How does a protein grip a surface where greasy side chains, backbone polar groups and charges lie side by side? It has to cover the grease without leaving the polar groups stranded, away from water and without partners. That is the problem posed by this site on ribosome-binding factor A from the Parcubacteria group, and our binder is a nanobody. Every structure and every effect on binding described here is computed, not measured.

The target sequence, possibly one domain of the protein, is: MEHNRPYKRKERVSELIQRELGQIILREVELTAITTITRVEVTAKLDFARVYISVLPDDKLNEALKLLGRRSRYLQSLLLRKLNIKPMPTIGFYEDKGAASAAKVEKALLEEKE

The starting nanobody is: QVQLQESGGGLVQPGGSLRLSCAASGDIPSDRVIGWYRQAPGHQRELVAVKISEDANYYTESVKGRFTISRDNARKMVYLQMNSLKPEDTAVYYCNAADFRGGFILPDPGAYWGQGTQVTVSS

Folding the sequences together gives this model.
Amino acid sequence: MEHNRPYKRKERVSELIQRELGQIILREVELTAITTITRVEVTAKLDFARVYISVLPDDKLNEALKLLGRRSRYLQSLLLRKLNIKPMPTIGFYEDKGAASAAKVEKALLEEKE
Amino acid sequence: QVQLQESGGGLVQPGGSLRLSCAASGDIPSDRVIGWYRQAPGHQRELVAVKISEDANYYTESVKGRFTISRDNARKMVYLQMNSLKPEDTAVYYCNAADFRGGFILPDPGAYWGQGTQVTVSS
């Protein structure tokens, strides 16, 4: 049997998460603004998945992030049940306006915890 | 089975315009919407625009204000008018269906993808 390499596994896991999480959100979540997943990035250790979303109109972005964030544990549990990957990556939702926007959000969250 | 065929690509200078056409060979199911996607070399295919309803459309951030999606139901055509084209718009463009429910657009990852239509914006 051919052994999987780490970058191949994280890319495969990213694609699988994007497909299956998208189907779960389609069925389970009601959003007030037009939203789509644009890409998923999984860490090399497979312990975290960044789910990037695009939202229209722009002023509804924070509402969509809050709604998805509140449900992230529930969505992760459904994803685990469907994929049976252990450990299942922790799922976070981010704006797909580039790395700078994601970094700004992460910094603000760290400052609030102080 | 509905099939979607793209056309209208070409070579244009920066600032130029193109209109892409998407022809359907049959009826599109009522629970599906039609979108335009693009893929540049070395990049993943990305959703560009979706015709949601008569009054609502989705556009990815990089094309807002420059691209307009429209639909002619009688002719079973969907169009993408692309204005103020930039070199970063260079890609193969595809039309395909997507699911839309509860505000969420799900591109159809298992759908058949045609050959697409090449758009090249040369500086």

Numbering runs sequentially along each chain, with no antibody scheme. At the start, the nanobody's CDR3 loop lies across a target helix and strand. Its Phe104 sits among the target's Gly22, Ile25, Leu26, Leu31, Thr35, Thr36 and Ile37, while CDR2 meets the target's Ile34 and Leu56. All changes are in the nanobody, and each variant is compared with its parent, the best design so far.

We begin in CDR3 with Arg101Tyr, Phe104Trp and Ile105Leu, and predicted binding is sharply reduced. No reliable complex emerges. Tyrosine lacks the guanidinium with which arginine can reach the backbone of the target's Leu26 and Arg27, and tryptophan may overfill the space around Phe104, but the effects cannot be separated.

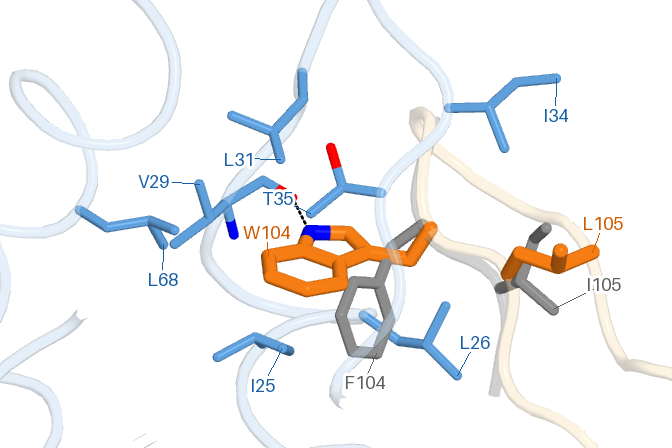
Phe104Trp and Ile105Leu near the target's Ile25, Leu26, Leu31 and Ile34, with old side chains gray, new ones orange and target residues blue. Dashes in these pictures mark polar contacts in a single prediction; only those that persist from model to model count as bonds in the text.

Gly102Ala with Gly103Ser ranks far lower. In the parent, these glycines hydrogen bond, backbone to backbone, with the target's Leu31 and Thr35 respectively. The variant has no dependable pose, perhaps because even small side chains hinder so close an approach.

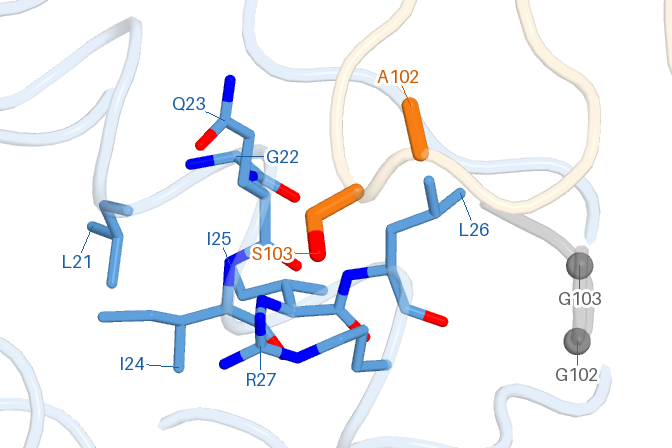
Gly102Ala and Gly103Ser laid onto the parent's pose, with the target's Ile25, Leu26 and Arg27.

Pairing Gly102Pro with Pro107Asp is predicted to be very damaging. Proline has no amide hydrogen and restricts the backbone, which could disrupt the bond to the target's Leu31. Pro107 only grazes the target's Thr36, and the new complex is too uncertain to show what aspartate does there.

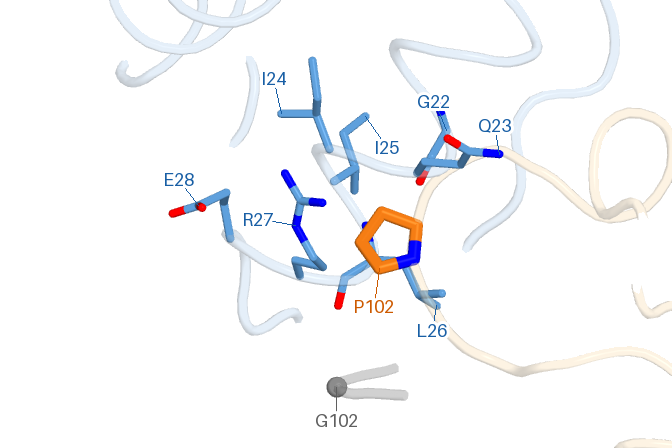
Gly102Pro laid onto the parent's pose, with the target's Leu26, Arg27 and Glu28.

With Gly103Ala and Ile105Trp, predicted affinity is much lower. Both original residues pair with the backbone of the target's Thr35, and Ile105 also rests against the target's Ile34. Added bulk might pry the chains apart, though no clear binding mode remains to inspect.

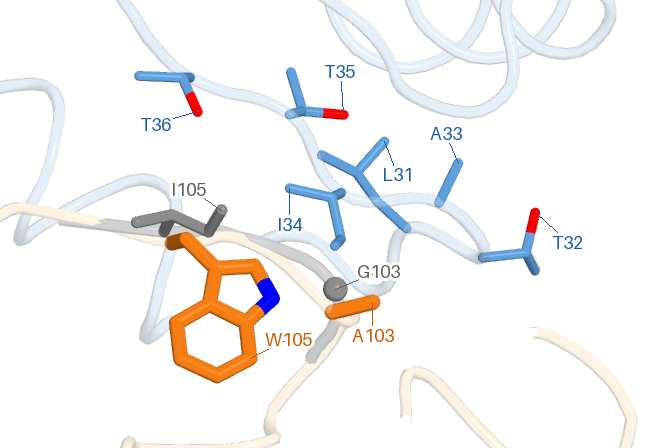
Gly103Ala and Ile105Trp beside the target's Leu31, Ile34 and Thr35.

The combination of Tyr58Ile, Phe100Met and Leu106Ile ranks far lower, and the nanobody shifts. In CDR2, Ile58 keeps the target's Leu56 but trades its Ile34 for Thr36. Met100 only brushes the target's Ile34, where phenylalanine sat firmly, while Ile106 retains its helix contacts. Arg101 loses its hydrogen bonds to the target backbone, and new framework contacts apparently fail to compensate.

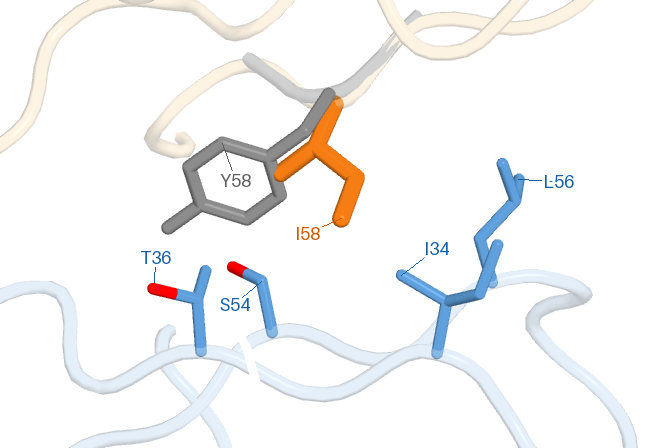
Tyr58Ile, with the old binder laid onto the new pose, near the target's Ile34, Thr36 and Leu56.

For Tyr58Lys, Tyr59Met and Phe104Leu, predicted binding is greatly reduced, with no credible placement on the target. Lysine brings charge toward the target's nonpolar Ile34 and Leu56, and leucine offers less surface than Phe104. Either could matter; Tyr59 had only a glancing contact.

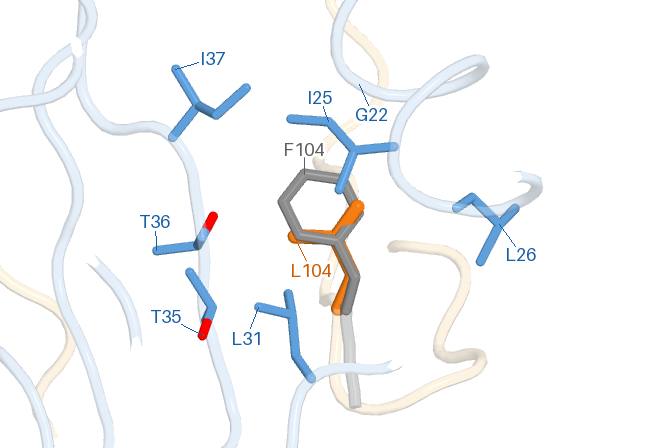
Phe104Leu among the target's Ile25, Leu26, Leu31 and Ile37.

Ile52Val, Gly103Pro and Pro109Leu together are predicted to be severely damaging, and the pose becomes uncertain. Valine shortens a side chain touching the target's Ile34, and Pro109 had no lasting contact. I suspect the new proline most, since it constrains the backbone that pairs with the target's Thr35.

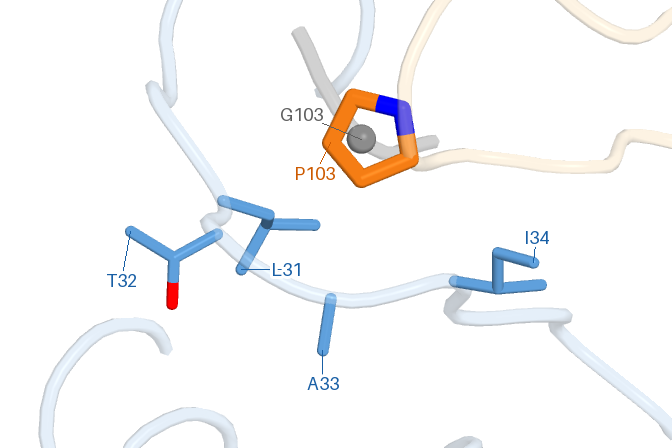
Gly103Pro near the target's Leu31, Ala33 and Ile34.

Predicted affinity is far lower with Gly103Leu and Pro109Arg. We have no trustworthy structure, but a leucine may find no room where glycine draws up to the target's Thr35.

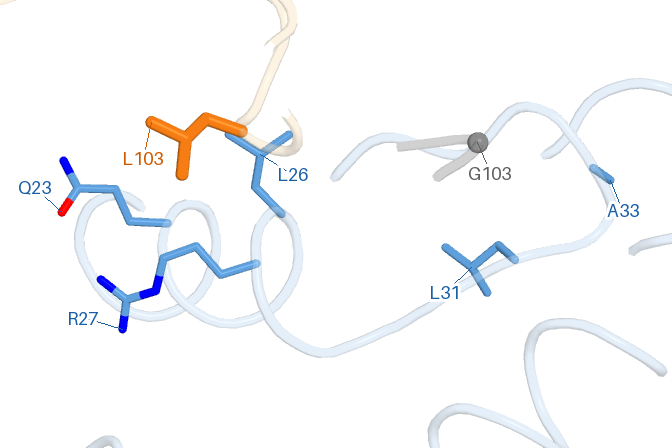
Gly103Leu laid onto the parent's pose, with the target's Leu26, Leu31 and Ala33.

Now take Ile52Val, Asp99Pro and Ile105Leu: predicted binding is improved, and this becomes the parent. Val52 has less contact with the target's Ile34. Pro99 lies against the target's Leu26, as aspartate did, while Leu105 preserves both the packing with the target's Ile34 and the backbone bonds to its Thr35 and Thr36. Proline may help by removing a charge beside leucine or by stiffening CDR3, but no change can claim the gain alone. Notice that the other two changes also appeared in variants that ranked far lower.

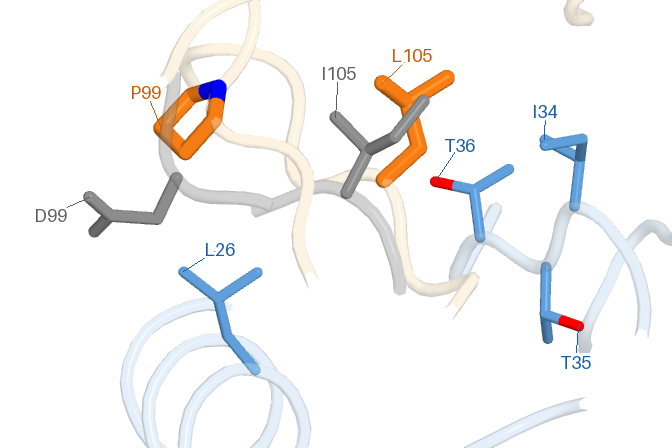
Ile105Leu and Asp99Pro with the target's Leu26, Ile34, Thr35 and Thr36.

Against this parent, Gly102Tyr with Phe104Asn ranks much lower and finds no settled pose. A ring replaces the glycine bonded to the target's Leu31, and a small polar amide replaces the ring covering its hydrophobic patch. Both are plausible liabilities.

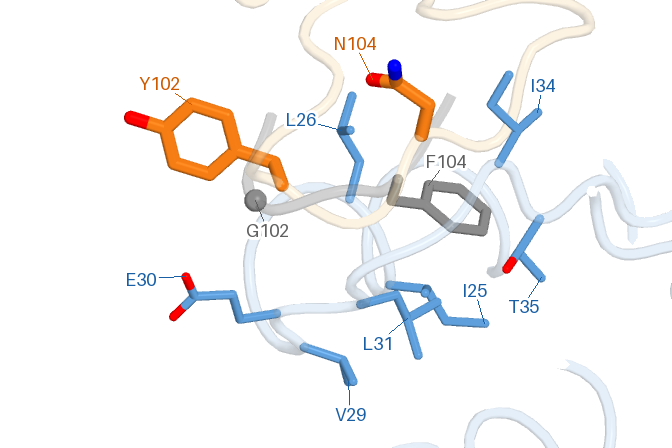
Phe104Asn and Gly102Tyr near the target's Ile25, Leu26 and Leu31.

Gly102Ser plus Phe104Asp is predicted to be highly damaging, leaving the complex undefined. Burying a carboxylate against the target's Ile25, Leu26 and Leu31 should be costly, and serine may disturb the loop as well.

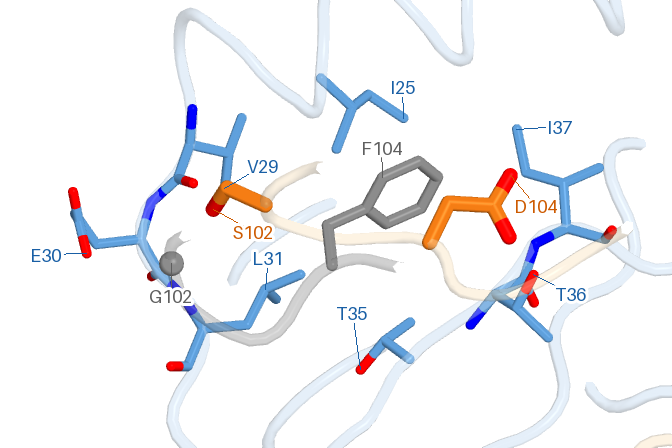
Phe104Asp and Gly102Ser laid onto the parent's pose, with the target's Ile25, Leu31 and Ile37.

With Tyr59Met and Arg101Tyr, predicted affinity is lower. Met59 skims the target's Leu56 much as tyrosine did. Tyr101 still touches the target's Leu26, but gives up the hydrogen bonds to the backbone of Leu26 and Arg27, along with the salt bridge this parent makes to the target's Glu30. Those polar losses are the likeliest cause.

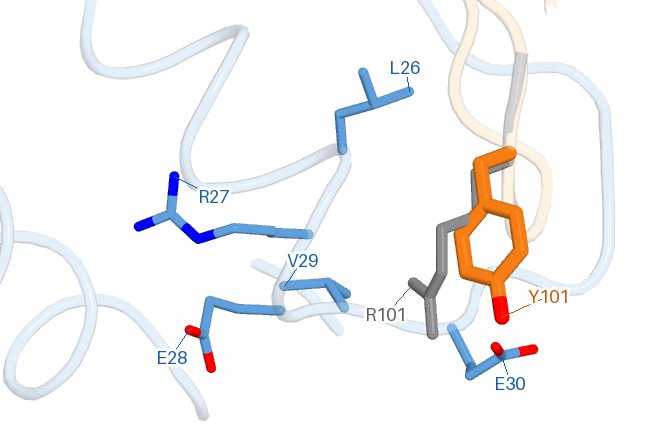
Arg101Tyr beside the target's Leu26, Arg27 and Glu30.

Tyr58Phe with Phe104Leu ranks lower. Phe58 keeps the target's Ile34 but loses its Leu56 and Pro57, and Leu104 no longer reaches the target's Thr36 and Ile37. The salt bridge from Arg101 and the bond from Leu105 to the target's Thr36 also disappear. So leucine can occupy the patch in this setting, but seems to fill it less well.

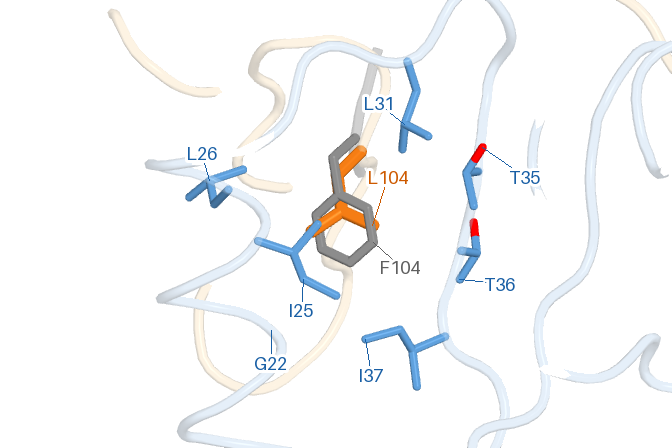
Phe104Leu with the target's Leu26, Leu31, Thr36 and Ile37.

When we combine Gly102Tyr, Gly103Ser and Leu106Phe, predicted binding is heavily reduced. Both backbone-bonding glycines gain side chains, and a larger residue faces the target's Gly22 and Gln23. Crowding is a reasonable guess, without a reliable pose to confirm it.

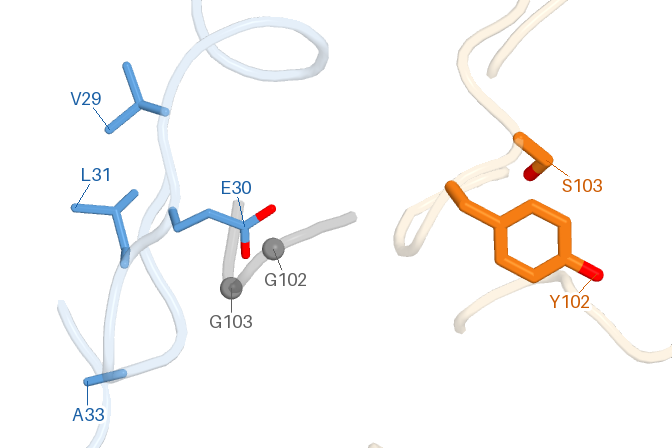
Gly102Tyr and Gly103Ser laid onto the parent's pose, near the target's Glu30, Leu31 and Ala33.

Arg101Ala and Phe104Gly give a much lower predicted affinity. They strip away the side chains serving the target's Glu30 and its hydrophobic patch, which probably explains why no convincing complex forms.

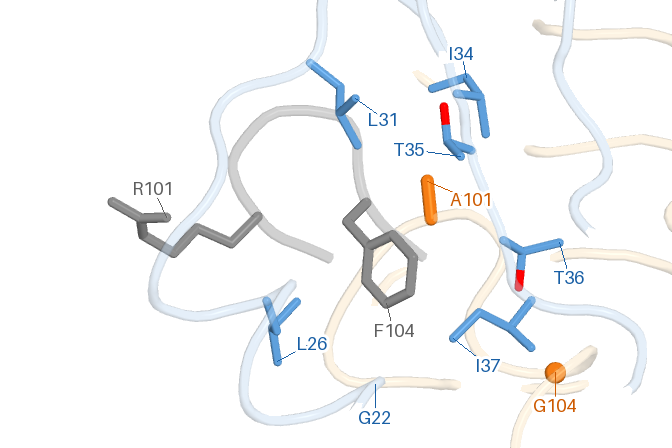
Phe104Gly and Arg101Ala laid onto the parent's pose, with the target's Leu26, Leu31 and Ile37.

The variant carrying Tyr59Asn, Phe104Gln and Pro107Thr ranks far lower and cannot be placed with confidence. Tyr59 and Pro107 touch the target only lightly, so suspicion falls on the polar glutamine, a poor match for the target's Ile25, Leu31 and Ile37.

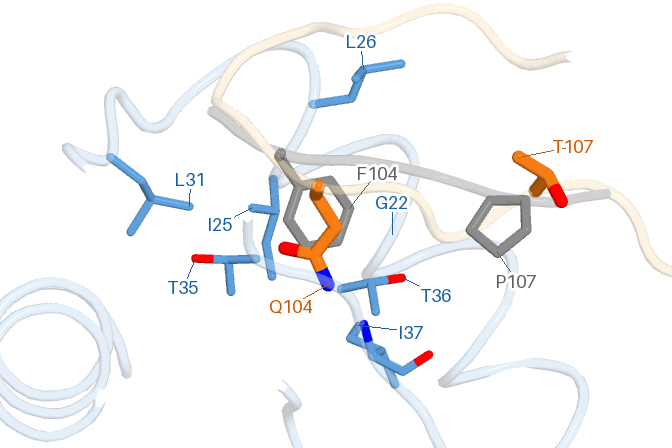
Phe104Gln and Pro107Thr laid onto the parent's pose, with the target's Ile25, Leu31, Thr36 and Ile37.

Tyr58Asn with Phe100Trp is predicted to be tolerated, ranking about level with the parent, which we keep. Asn58 still meets the target's Ile34 and Leu56, though not Pro57, and Trp100 maintains the contact with the target's Ile34. A ring at 58 thus appears dispensable, at least alongside tryptophan at 100.

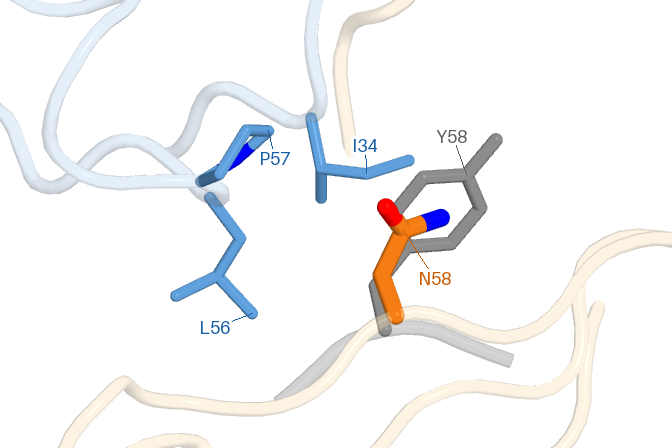
Tyr58Asn near the target's Ile34, Leu56 and Pro57.

The nanobody's Ile34Met in CDR1 and Ala56Glu in CDR2 are together predicted to be advantageous, and both pass into the new parent. Neither position touches the target consistently, before or after, and a contact between framework Gln44 and the target's Arg39 is lost. The contacts do not explain this gain.

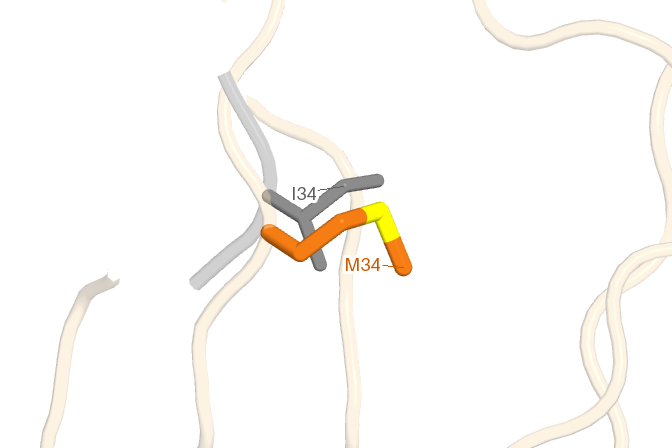
The nanobody's Ile34Met, with no target residue close enough to be drawn.

With Pro107Val and Gly110Asn, predicted binding is essentially unchanged, so the parent stays. Val107 brushes the target's Gln18 as well as Thr36, and Asn110 remains clear of the target. Leu105 loses its packing with the target's Ile34, and Pro109 its contact with the target's Arg19, at no evident net cost.

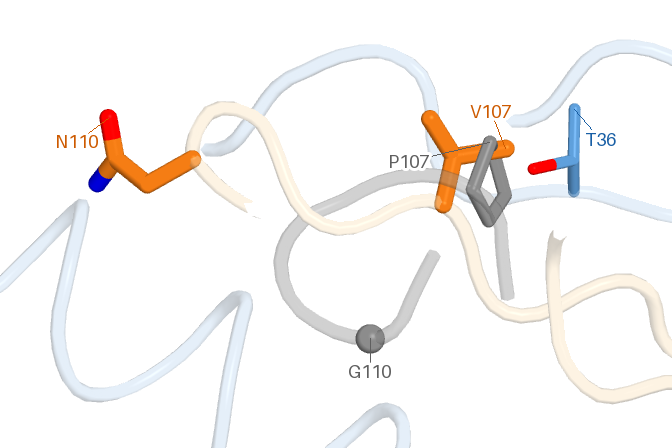
Pro107Val and Gly110Asn with the target's Thr36.

The best design overall carries Ile34Met, Ile52Val, Ala56Glu, Asp99Pro and Ile105Leu. It ranks higher than the start, with a confidently predicted interface, and its sequence is: QVQLQESGGGLVQPGGSLRLSCAASGDIPSDRVMGWYRQAPGHQRELVAVKVSEDENYYTESVKGRFTISRDNARKMVYLQMNSLKPEDTAVYYCNAAPFRGGFLLPDPGAYWGQGTQVTVSS

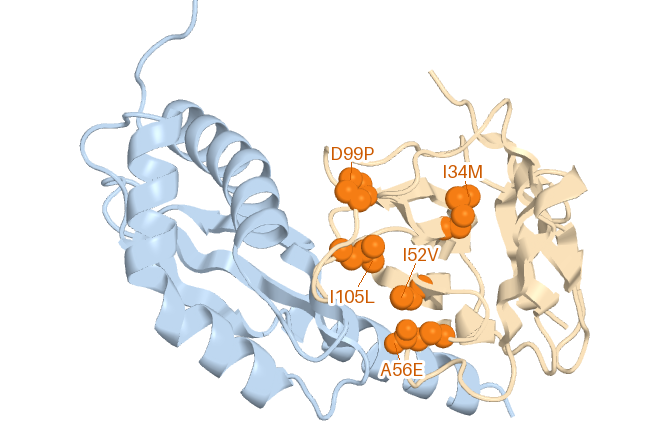
The whole final complex, with the target pale blue, the nanobody pale orange and side chains that differ from the start as orange spheres.

What, then, does this target want? The predictions favor an interface carried by CDR3: Arg101 for the target's Glu30 and nearby backbone, glycines at 102 and 103 for pairing with its Leu31 and Thr35, and Phe104 to fill the hydrophobic patch. Beside these, they favor leucine at 105 against the target strand, leucine at 106 against the helix, and an aromatic at 100 over the target's Ile34. Proline at 99 accompanies a gain, and positions 58, 107 and 110 allow some latitude.

They argue against side chains on either glycine, against losing the arginine, and against a smaller, polar or bulkier residue at 104. Because the changes always came in combination, these preferences are inferences from recurring patterns, and whether any of these nanobodies really binds remains unknown.